# Designing a minibinder against a bacterial DUF1795 domain-containing protein

The target is a DUF1795 domain-containing protein from Bacteria, and the binder is a 77-residue minibinder.

Target sequence: MPSVKATVLFSNQRIKIVPPPLPLNCQLDGGHLLVEPHREFSSRIYASAEEAIQLMAATMLAGQALTQVLKVEEINYQEMANWQLAQGNAKRMQIHVFGRSAVQRYQTRGESIRFFARDHPIYTSVYQPLSTEIVLQLWQAIEQQLQHQPFRKLMA

Starting binder sequence: SLDERILELFDELQELMEELQAQGKGDRADKALREAFEEAVKNLLKADKAKSEEEFEEALEKAREAAERMVKEALKQ

Predicted complex (target, then binder):
Amino acid sequence: MPSVKATVLFSNQRIKIVPPPLPLNCQLDGGHLLVEPHREFSSRIYASAEEAIQLMAATMLAGQALTQVLKVEEINYQEMANWQLAQGNAKRMQIHVFGRSAVQRYQTRGESIRFFARDHPIYTSVYQPLSTEIVLQLWQAIEQQLQHQPFRKLMA
Amino acid sequence: SLDERILELFDELQELMEELQAQGKGDRADKALREAFEEAVKNLLKADKAKSEEEFEEALEKAREAAERMVKEALKQ
Repeated sequence: MPSVKATVLFSNQRIKIVPPPLPLNCQLDGGHLLVEPHREFSSRIYASAEEAIQLMAATMLAGQALTQVLKVEEINYQEMANWQLAQGNAKRMQIHVFGRSAVQRYQTRGESIRFFARDHPIYTSVYQPLSTEIVLQLWQAIEQQLQHQPFRKLMA
Repeated sequence: SLDERILELFDELQELMEELQAQGKGDRADKALREAFEEAVKNLLKADKAKSEEEFEEALEKAREAAERMVKEALKQ
């Protein structure tokens, strides 16, 4: 049985940027991207200097793409590797990148982003993952930005 | 669904780029290779916005033609 492949917006030797299939923030509220190192480690404090630079650049790139495509007002960044434990997995570093939209369909922009229990039906039945159009537009935005500093270093 | 077909081809384009890079042929900095990839994605967006089955299939065909150009450009390296 073939494995289900996740869509990737950007990948290089050290990191990738992906949209989660079950987002923690609805597209209408500004969307949700993940920045993940390829090497498995539990927290940014174990990253090499090069990995730290790559992770920072990738989070900036993801945030700028969300801003450009979804027209969000702010970007929130959260690192919650311990959430893997609830899925029965070892802790793994990933950075959540959330857009915060003026639309405020399910989230109030001026408050901390709200999370529900992992099995809450809002994630499967209410929240909208990024649409095909938005995914392709995010790819285009990322590719355009990669040609400029500081993001050009992600191309190596 | 039509959205699924578009995303499947997008994923295939990313896999093609990864395979070319693994063979030492897909330099992301190569302008011609980037332009072919960008053209492929532009046609995937046209497919997403197509108003008829004919327009949809034509856009997908053009995206596949751009993918073939990606291979040709990589093979020049």

Every structure and every binding label here is computed: the labels reflect how good the predicted interface looks, and no experiment stands behind them.

## Aspartate 11 to phenylalanine

The first mutant changes the binder's Asp11, on helix 1, to phenylalanine. In the parent sequence, Asp11 hydrogen-bonds to the target's Thr7, in a loop.

The mutant is expected to be a much weaker binder, and the model no longer settles on a confident placement. A likely reason is that phenylalanine's nonpolar ring cannot replace the hydrogen bond to Thr7.

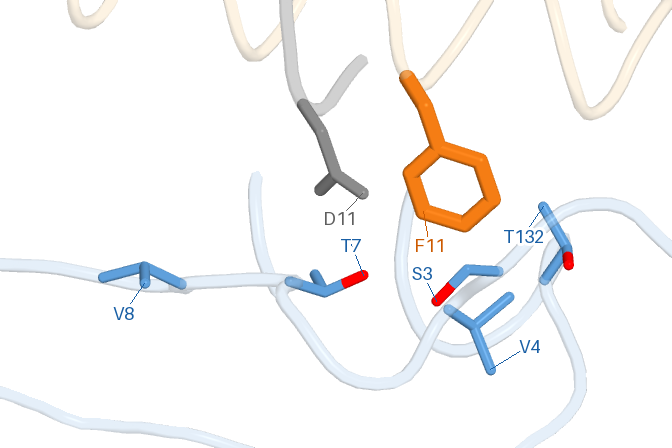
Aspartate 11 to phenylalanine, with the old side chain in gray, the new one in orange and target residues, including Thr7 and Val8, in blue. In every panel, a dashed line is a polar contact in that particular model; the text goes by what most predictions agree on, which may be fewer bonds.

## Alanine 29 to lysine

The parent sequence is still the starting design. This swap is on helix 2, where the binder's Ala29 only grazes the target's Met155. Lysine brings a longer side chain and a positive charge.

Predicted binding is about the same, so the parent sequence stays. Lys29 also does no more than graze Met155, while the binder's Glu15 loses its packing against the target's Lys5. The likely reason for so little change is that position 29 has hardly any contact to gain or lose.

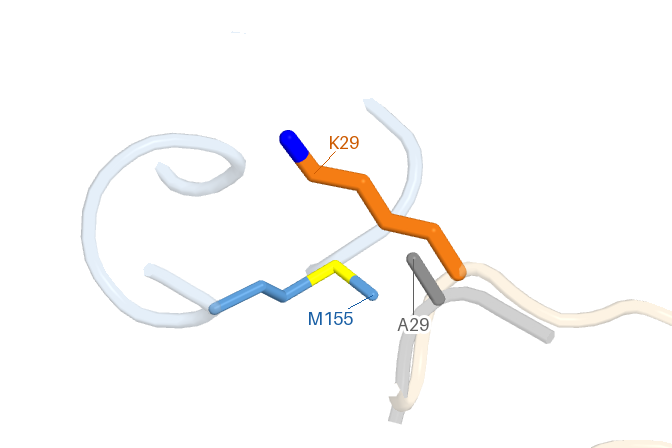
Alanine 29 to lysine, near the target's Met155.

## Isoleucine 6 to leucine

The binder's Ile6, on helix 1, packs against the target's Thr132, on a helix. The swap to leucine keeps the side chain nonpolar and the same size, changing only its branching.

This mutant is expected to be a much weaker binder, with no placement the model trusts. Size and polarity are matched, so the contacts do not explain the drop; at most, they suggest that side-chain shape matters here.

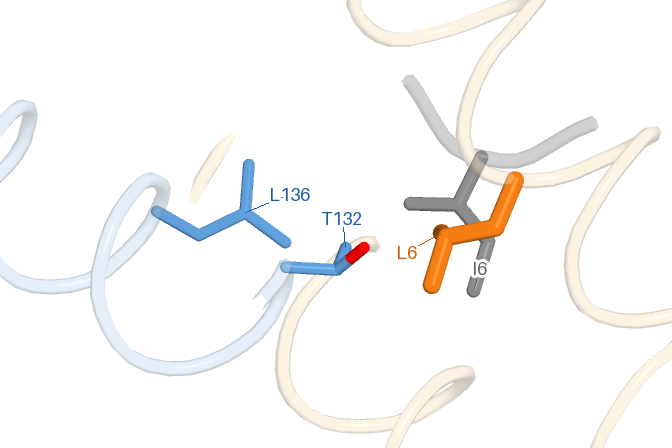
Isoleucine 6 to leucine, with the target's Thr132 and Leu136.

## Phenylalanine 10 to alanine

The binder's Phe10, on helix 1, reaches three target residues: Thr7 in the loop, and Leu136 and Trp139 on a helix. Alanine cuts the side chain back to a single methyl group.

The prediction falls sharply, to a much weaker binder without a dependable pose. Alanine has neither the bulk nor the aromatic ring to fill the space between these residues, which probably accounts for the loss.

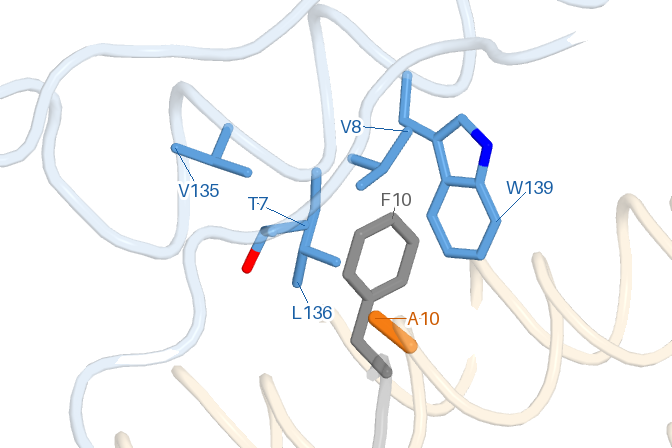
Phenylalanine 10 to alanine, with the target's Thr7, Leu136 and Trp139 among the residues drawn.

## Leucine 45 to valine

On helix 2, the binder's Leu45 packs against the target's Glu133 and Leu136. Valine is also nonpolar but smaller.

Again the mutant is expected to be a much weaker binder, and its position on the target is uncertain. The shorter side chain probably fills less of the space beside Leu136.

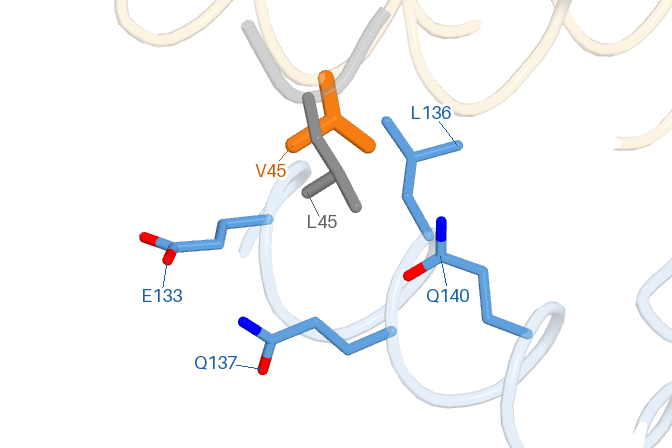
Leucine 45 to valine, with the target's Glu133, Leu136, Gln137 and Gln140.

## Leucine 13 to methionine

The binder's Leu13, on helix 1, has no steady contact with the target. Methionine is nonpolar too, but longer and unbranched.

This mutant is expected to be a much stronger binder, and it becomes the parent sequence. Met13 makes no steady target contact either. The one gain is elsewhere, where the binder's Glu18 now packs against the target's Ser11, on a strand. That seems too little to explain so large a change, and the contacts offer no better reason.

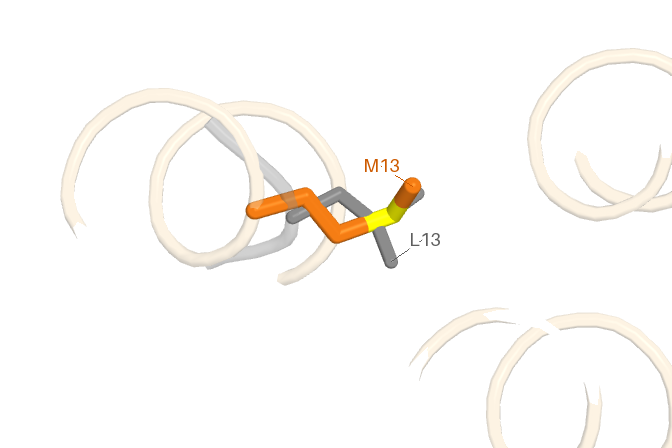
Leucine 13 to methionine; no target residue is close enough to be drawn.

## Glutamate 4 to isoleucine and aspartate 11 to leucine

This mutant carries two swaps on helix 1 of the Met13 parent. The binder's Glu4 has no steady contact with the target. Asp11 packs against the target's Lys5 and Thr7 and hydrogen-bonds to Thr7.

The pair is expected to make a much weaker binder, with no reliable pose. The two swaps were not separated, so neither can be blamed alone, but leucine at position 11 cannot make the hydrogen bond to Thr7, a plausible part of the loss.

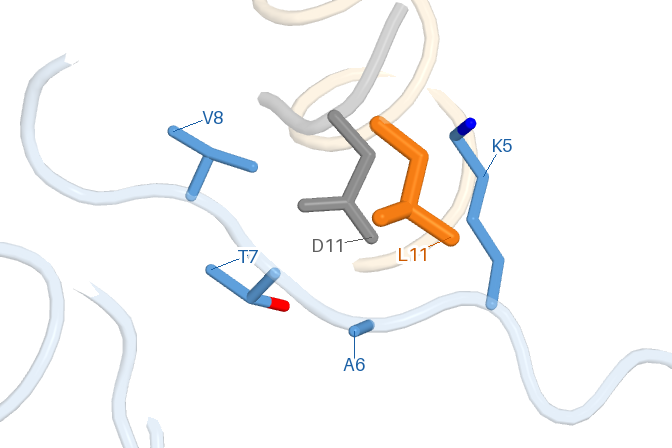
Aspartate 11 to leucine, with the variant laid onto the earlier design's pose and the target's Lys5, Ala6, Thr7 and Val8 drawn.

## Arginine 28 to phenylalanine

The binder's Arg28, on helix 2, packs against the target's Phe10 and Met155 and forms a salt bridge with the target's Glu143. Phenylalanine is large but uncharged.

In the Met13 parent, this swap is expected to give a much weaker binder, and the model finds no convincing placement. Phenylalanine might suit the nonpolar neighbors, but it cannot pair with the negative charge of Glu143, a probable cause of the drop.

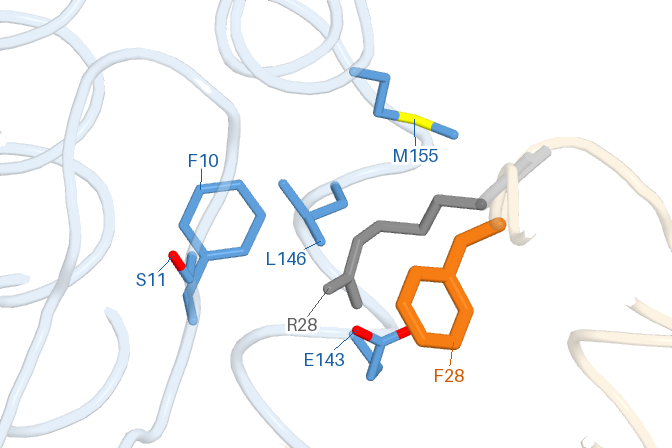
Arginine 28 to phenylalanine, with the variant laid onto the earlier design's pose and the target's Phe10, Glu143 and Met155 among the residues drawn.

## Glutamate 4 to arginine and valine 41 to glutamine

The binder's Glu4 still has no steady target contact. Val41, on helix 2, packs against the target's Leu136, Trp139 and Gln140.

The double mutant is expected to be a much weaker binder. Arg4 makes no steady contact, while Gln41 keeps Trp139 and Gln140, adds Glu143 and loses Leu136. Around them, Ile6 gains Leu136, Met13 gains Trp139 and Arg28 packs on Glu143, but Glu38 leaves Trp139 and Leu45 leaves Glu133. A polar side chain is probably a poor match for nonpolar Leu136, though the swaps were not tested apart.

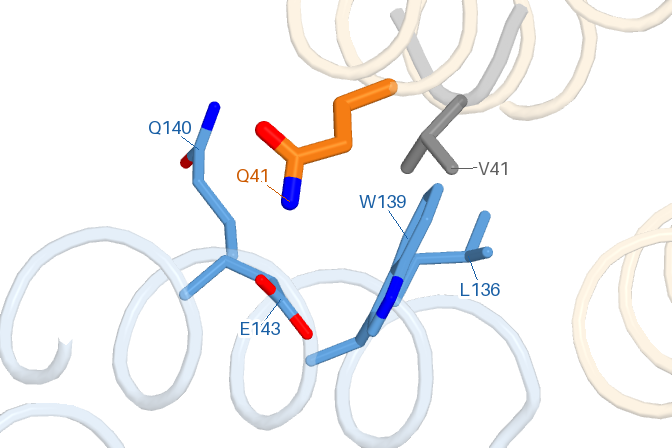
Valine 41 to glutamine, with the target's Leu136, Trp139, Gln140 and Glu143.

## Glutamate 38 to aspartate

The binder's Glu38, on helix 2, packs against the target's Trp139 and sits near Glu143, which carries the same negative charge. Aspartate keeps the charge on a shorter side chain.

The outcome is a much weaker predicted binder. Asp38 only brushes the target's Gln140 and Gln144. Phe10 gains Val8 and Leu9, and Met13 gains Trp139, but Asp11 loses Thr7 altogether and Gln14 loses its hydrogen bond to the backbone of Val8. The lost contacts with Trp139 and Thr7 probably both contribute.

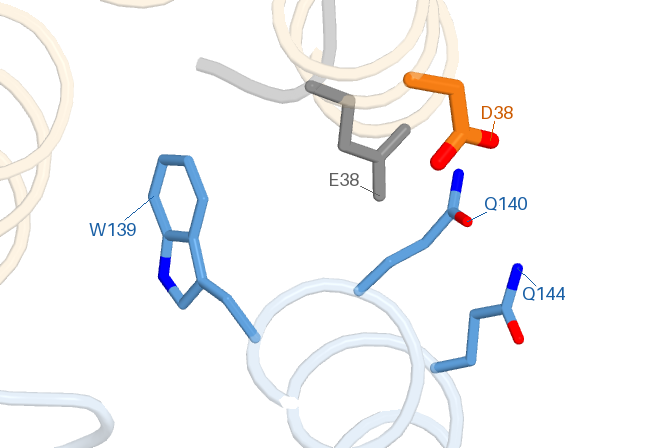
Glutamate 38 to aspartate, with the target's Trp139, Gln140 and Gln144.

## Aspartate 3 to asparagine and aspartate 11 to glutamine

Both swaps are on helix 1, and both replace an acid with a neutral amide. The binder's Asp3 lightly touches the target's Thr132; Asp11 packs against Lys5 and Thr7 and hydrogen-bonds to Thr7.

Here the mutant is expected to be a weaker binder, though the fall is less severe than a collapse. Asn3 touches Thr132 as lightly as before. Gln11 gives up Thr7 and hydrogen-bonds to the backbone of the target's Val8 instead. The longer amide may reach past Thr7, but the pair leaves each swap's share unknown.

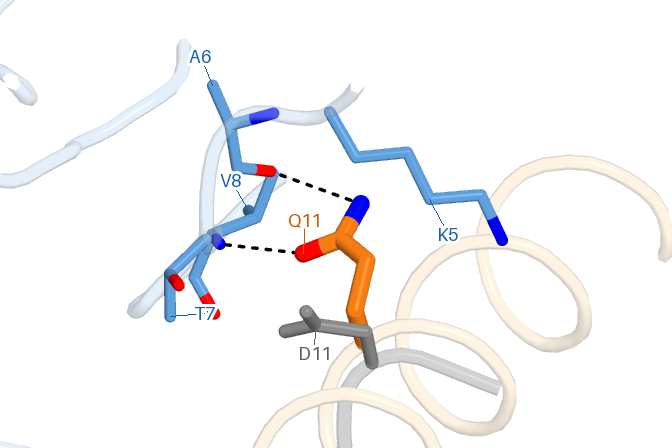
Aspartate 11 to glutamine, with the target's Lys5, Ala6, Thr7 and Val8.

## Phenylalanine 10 to leucine

The binder's Phe10 still packs against the target's Thr7, Leu136 and Trp139. Leucine stays nonpolar and fairly large but has no aromatic ring.

It is expected to be a much weaker binder. Leu10 keeps only Trp139. Ile6 picks up Leu136, Met13 picks up Trp139 and Phe37 picks up Glu143, while Asp11 loses its hydrogen bond to Thr7 and Glu38 leaves Trp139. The likely reason is that leucine lacks the ring that spans all three target residues.

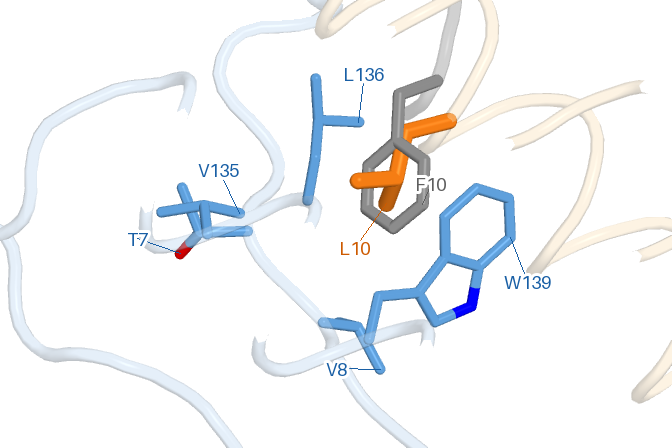
Phenylalanine 10 to leucine, with the target's Thr7, Leu136 and Trp139 among the residues drawn.

## Phenylalanine 10 to leucine and aspartate 48 to histidine

The same swap at position 10 now comes with one on helix 2, where the binder's Asp48 sits close to the target's Glu133, acid beside acid.

The pair is also expected to be a much weaker binder than the parent sequence. Leu10 again keeps only Trp139. His48 packs against Thr132 and Glu133, and Asp3 gains a hydrogen bond to Thr132, but Asp11 loses its hydrogen bond to Thr7. The new contacts at position 48 apparently do not make up for the missing aromatic ring.

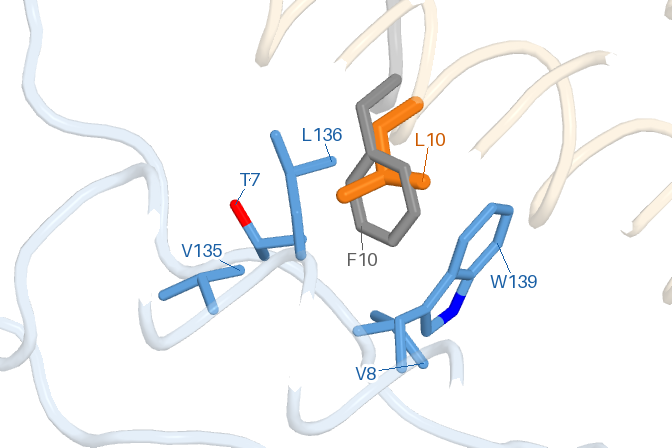
Phenylalanine 10 to leucine in the double mutant, with the target's Thr7, Leu136 and Trp139 among the residues drawn.

## Arginine 28 to leucine and phenylalanine 37 to leucine

Both residues are on the binder's helix 2. Arg28 packs against the target's Phe10 and Met155 and pairs with Glu143; Phe37 packs against Trp139.

With both changed to leucine, the mutant is expected to be a much weaker binder, and its pose cannot be trusted. The pair removes a positive charge facing Glu143 and an aromatic ring facing Trp139. Either loss could matter, and this mutant cannot say which matters more.

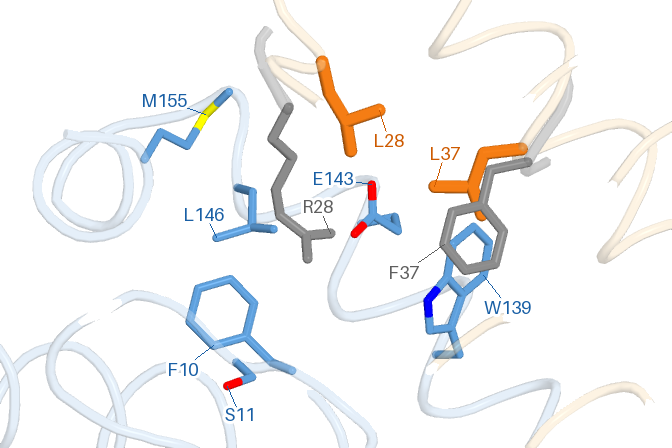
Arginine 28 and phenylalanine 37 to leucine, with the variant laid onto the earlier design's pose and the target's Trp139, Glu143 and Met155 among the residues drawn.

## Phenylalanine 10 to isoleucine and aspartate 48 to asparagine

The binder's Phe10 holds its three contacts, with Thr7, Leu136 and Trp139, and Asp48 its uneasy place beside Glu133. Isoleucine is nonpolar without a ring; asparagine removes the acid's charge.

A much weaker binder is predicted, again without a confident pose. Loss of the aromatic ring is the likelier cause, since losing a like charge near Glu133 should do no harm, but the pair does not prove it.

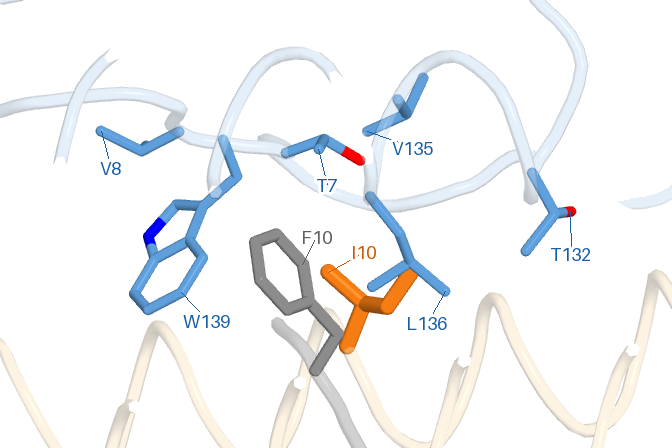
Phenylalanine 10 to isoleucine, with the target's Thr7, Leu136 and Trp139 among the residues drawn.

## Aspartate 11 to asparagine and aspartate 48 to valine

Two acids are replaced at once. The binder's Asp11 packs against the target's Lys5 and Thr7 and hydrogen-bonds to Thr7; Asp48 sits near Glu133.

This mutant is expected to be a stronger binder and becomes the parent sequence. Asn11 keeps the hydrogen bond to Thr7 and adds one to the backbone of Lys5. Val48 packs against Thr132 and Glu133. Asp3 gains a hydrogen bond to Thr132 and Leu45 gains Gln137, while Gln14 loses hydrogen bonds to the backbones of Val8 and Leu9, and Arg28 leaves the target's Phe10. Keeping the polar contact at 11 and removing the like charge at 48 may both help, in unknown shares.

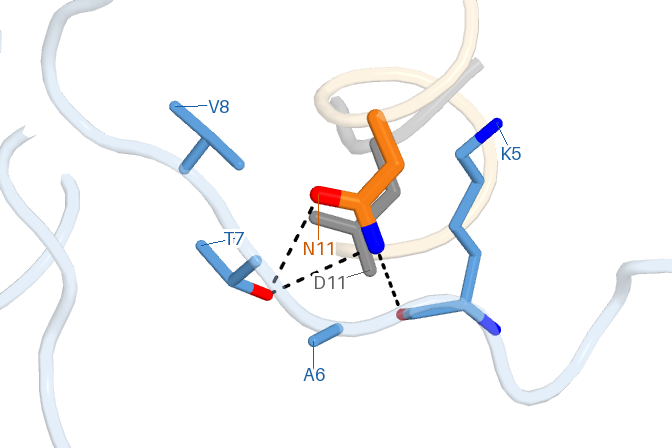
Aspartate 11 to asparagine, with the target's Lys5, Ala6, Thr7 and Val8.

## Glutamate 38 to asparagine

In the Asn11, Val48 parent, the binder's Glu38 packs against the target's Trp139 and Glu143, despite sharing Glu143's negative charge. Asparagine is shorter and neutral.

Predicted binding is about the same, and the parent sequence stays. Asn38 keeps Trp139 but not Glu143, and Asn11 loses its hydrogen bond to Thr7. Relief from the like charge may offset what is lost.

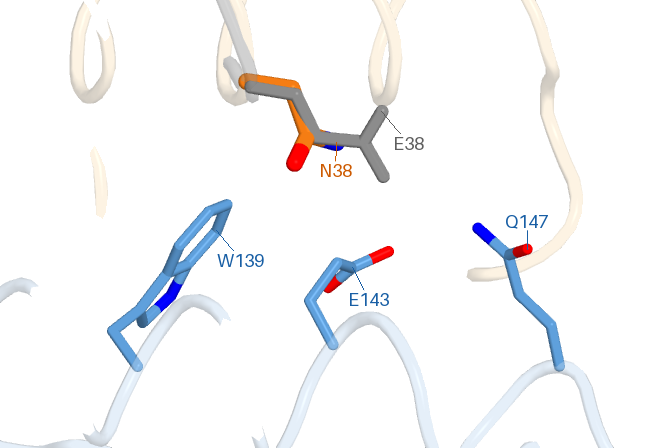
Glutamate 38 to asparagine, with the target's Trp139, Glu143 and Gln147.

## Arginine 28 to phenylalanine, again

The swap returns in a different setting: in the current parent sequence, the binder's Arg28 has no steady contact with the target.

This time the mutant is expected to bind about as well as its parent, which is kept. The pose shifts. Phe28 packs against the target's Gln147, and its backbone hydrogen-bonds to the same residue. Phe10 gains Val135, and Met13 and Gln14 gain Trp139, while Asp3 and Ile6 leave Thr132 and Asn11 loses its hydrogen bond to Thr7. With no salt bridge here to break, the swap probably costs less.

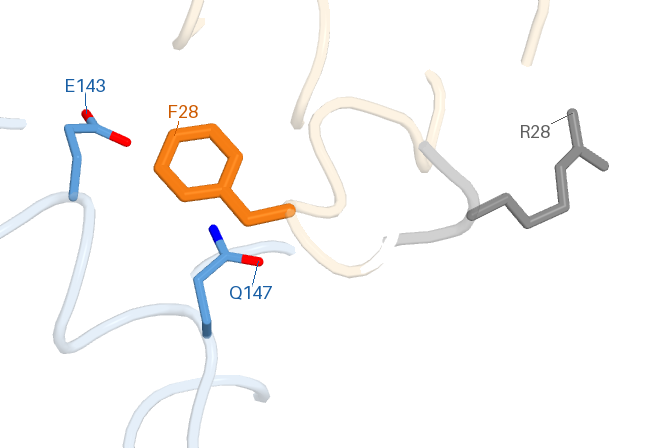
Arginine 28 to phenylalanine, with the old binder laid onto the new pose and the target's Glu143 and Gln147 drawn.

## Alanine 29 to lysine, again

The binder's Ala29 has no steady target contact in the current parent sequence, and lysine is tried there once more.

The expected binding is about the same, and the parent sequence stands. Lys29 grazes the target's Met155, and Glu38 loses its packing against Glu143. As before, the position seems too far to the side to matter much.

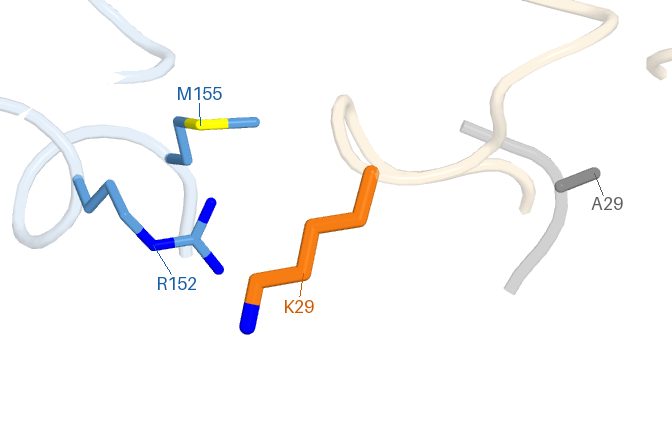
Alanine 29 to lysine, with the old binder laid onto the new pose and the target's Arg152 and Met155 drawn.

## The final design

The best design is the mutant with Met13, Asn11 and Val48. It is expected to be a much stronger binder than the starting design, and its predicted interface is confident.

Final binder sequence: SLDERILELFNEMQELMEELQAQGKGDRADKALREAFEEAVKNLLKAVKAKSEEEFEEALEKAREAAERMVKEALKQ

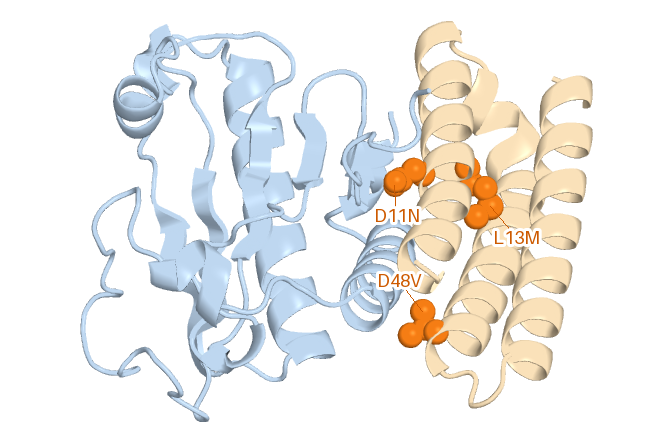
The whole final complex, with the target in pale blue, the binder in pale orange and the side chains that differ from the start as orange spheres.

## What this target wants from a binder

The predictions favor a nonpolar core on the target's helix around Leu136 and Trp139. Position 10 of the binder carries much of it and wants phenylalanine: alanine, leucine and isoleucine all do much worse, the last only tested alongside another swap. Leucine at 45 and isoleucine at 6 are favored over close nonpolar relatives, so similar is not good enough there. Valine at 41 and phenylalanine at 37 look worth keeping, though each was changed only in a pair.

At the loop from Lys5 to Val8, position 11 wants a short polar side chain that can hydrogen-bond to Thr7. Asparagine is in the best design, though it arrived with Val48; phenylalanine is much worse, and leucine and glutamine fared poorly in pairs.

Near Glu133 and Glu143, charge deserves attention. Valine at 48 avoids placing an acid beside Glu133, but its own effect was never isolated. Arginine at 28 matters when it pairs with Glu143 and appears replaceable when it does not. At 38, contact with Trp139 seems more important than the negative charge: asparagine keeps that contact and holds level, while aspartate, tested in an earlier parent, loses it and falls.

Methionine at 13 is strongly favored for reasons the contacts do not show, and position 29 tolerates lysine without benefit. The main things to avoid are trimming the nonpolar core, losing the ring at 10 and putting a nonpolar side chain at 11. A swap's effect can also change with its parent, as arginine 28 shows, so it is worth testing again after the interface changes.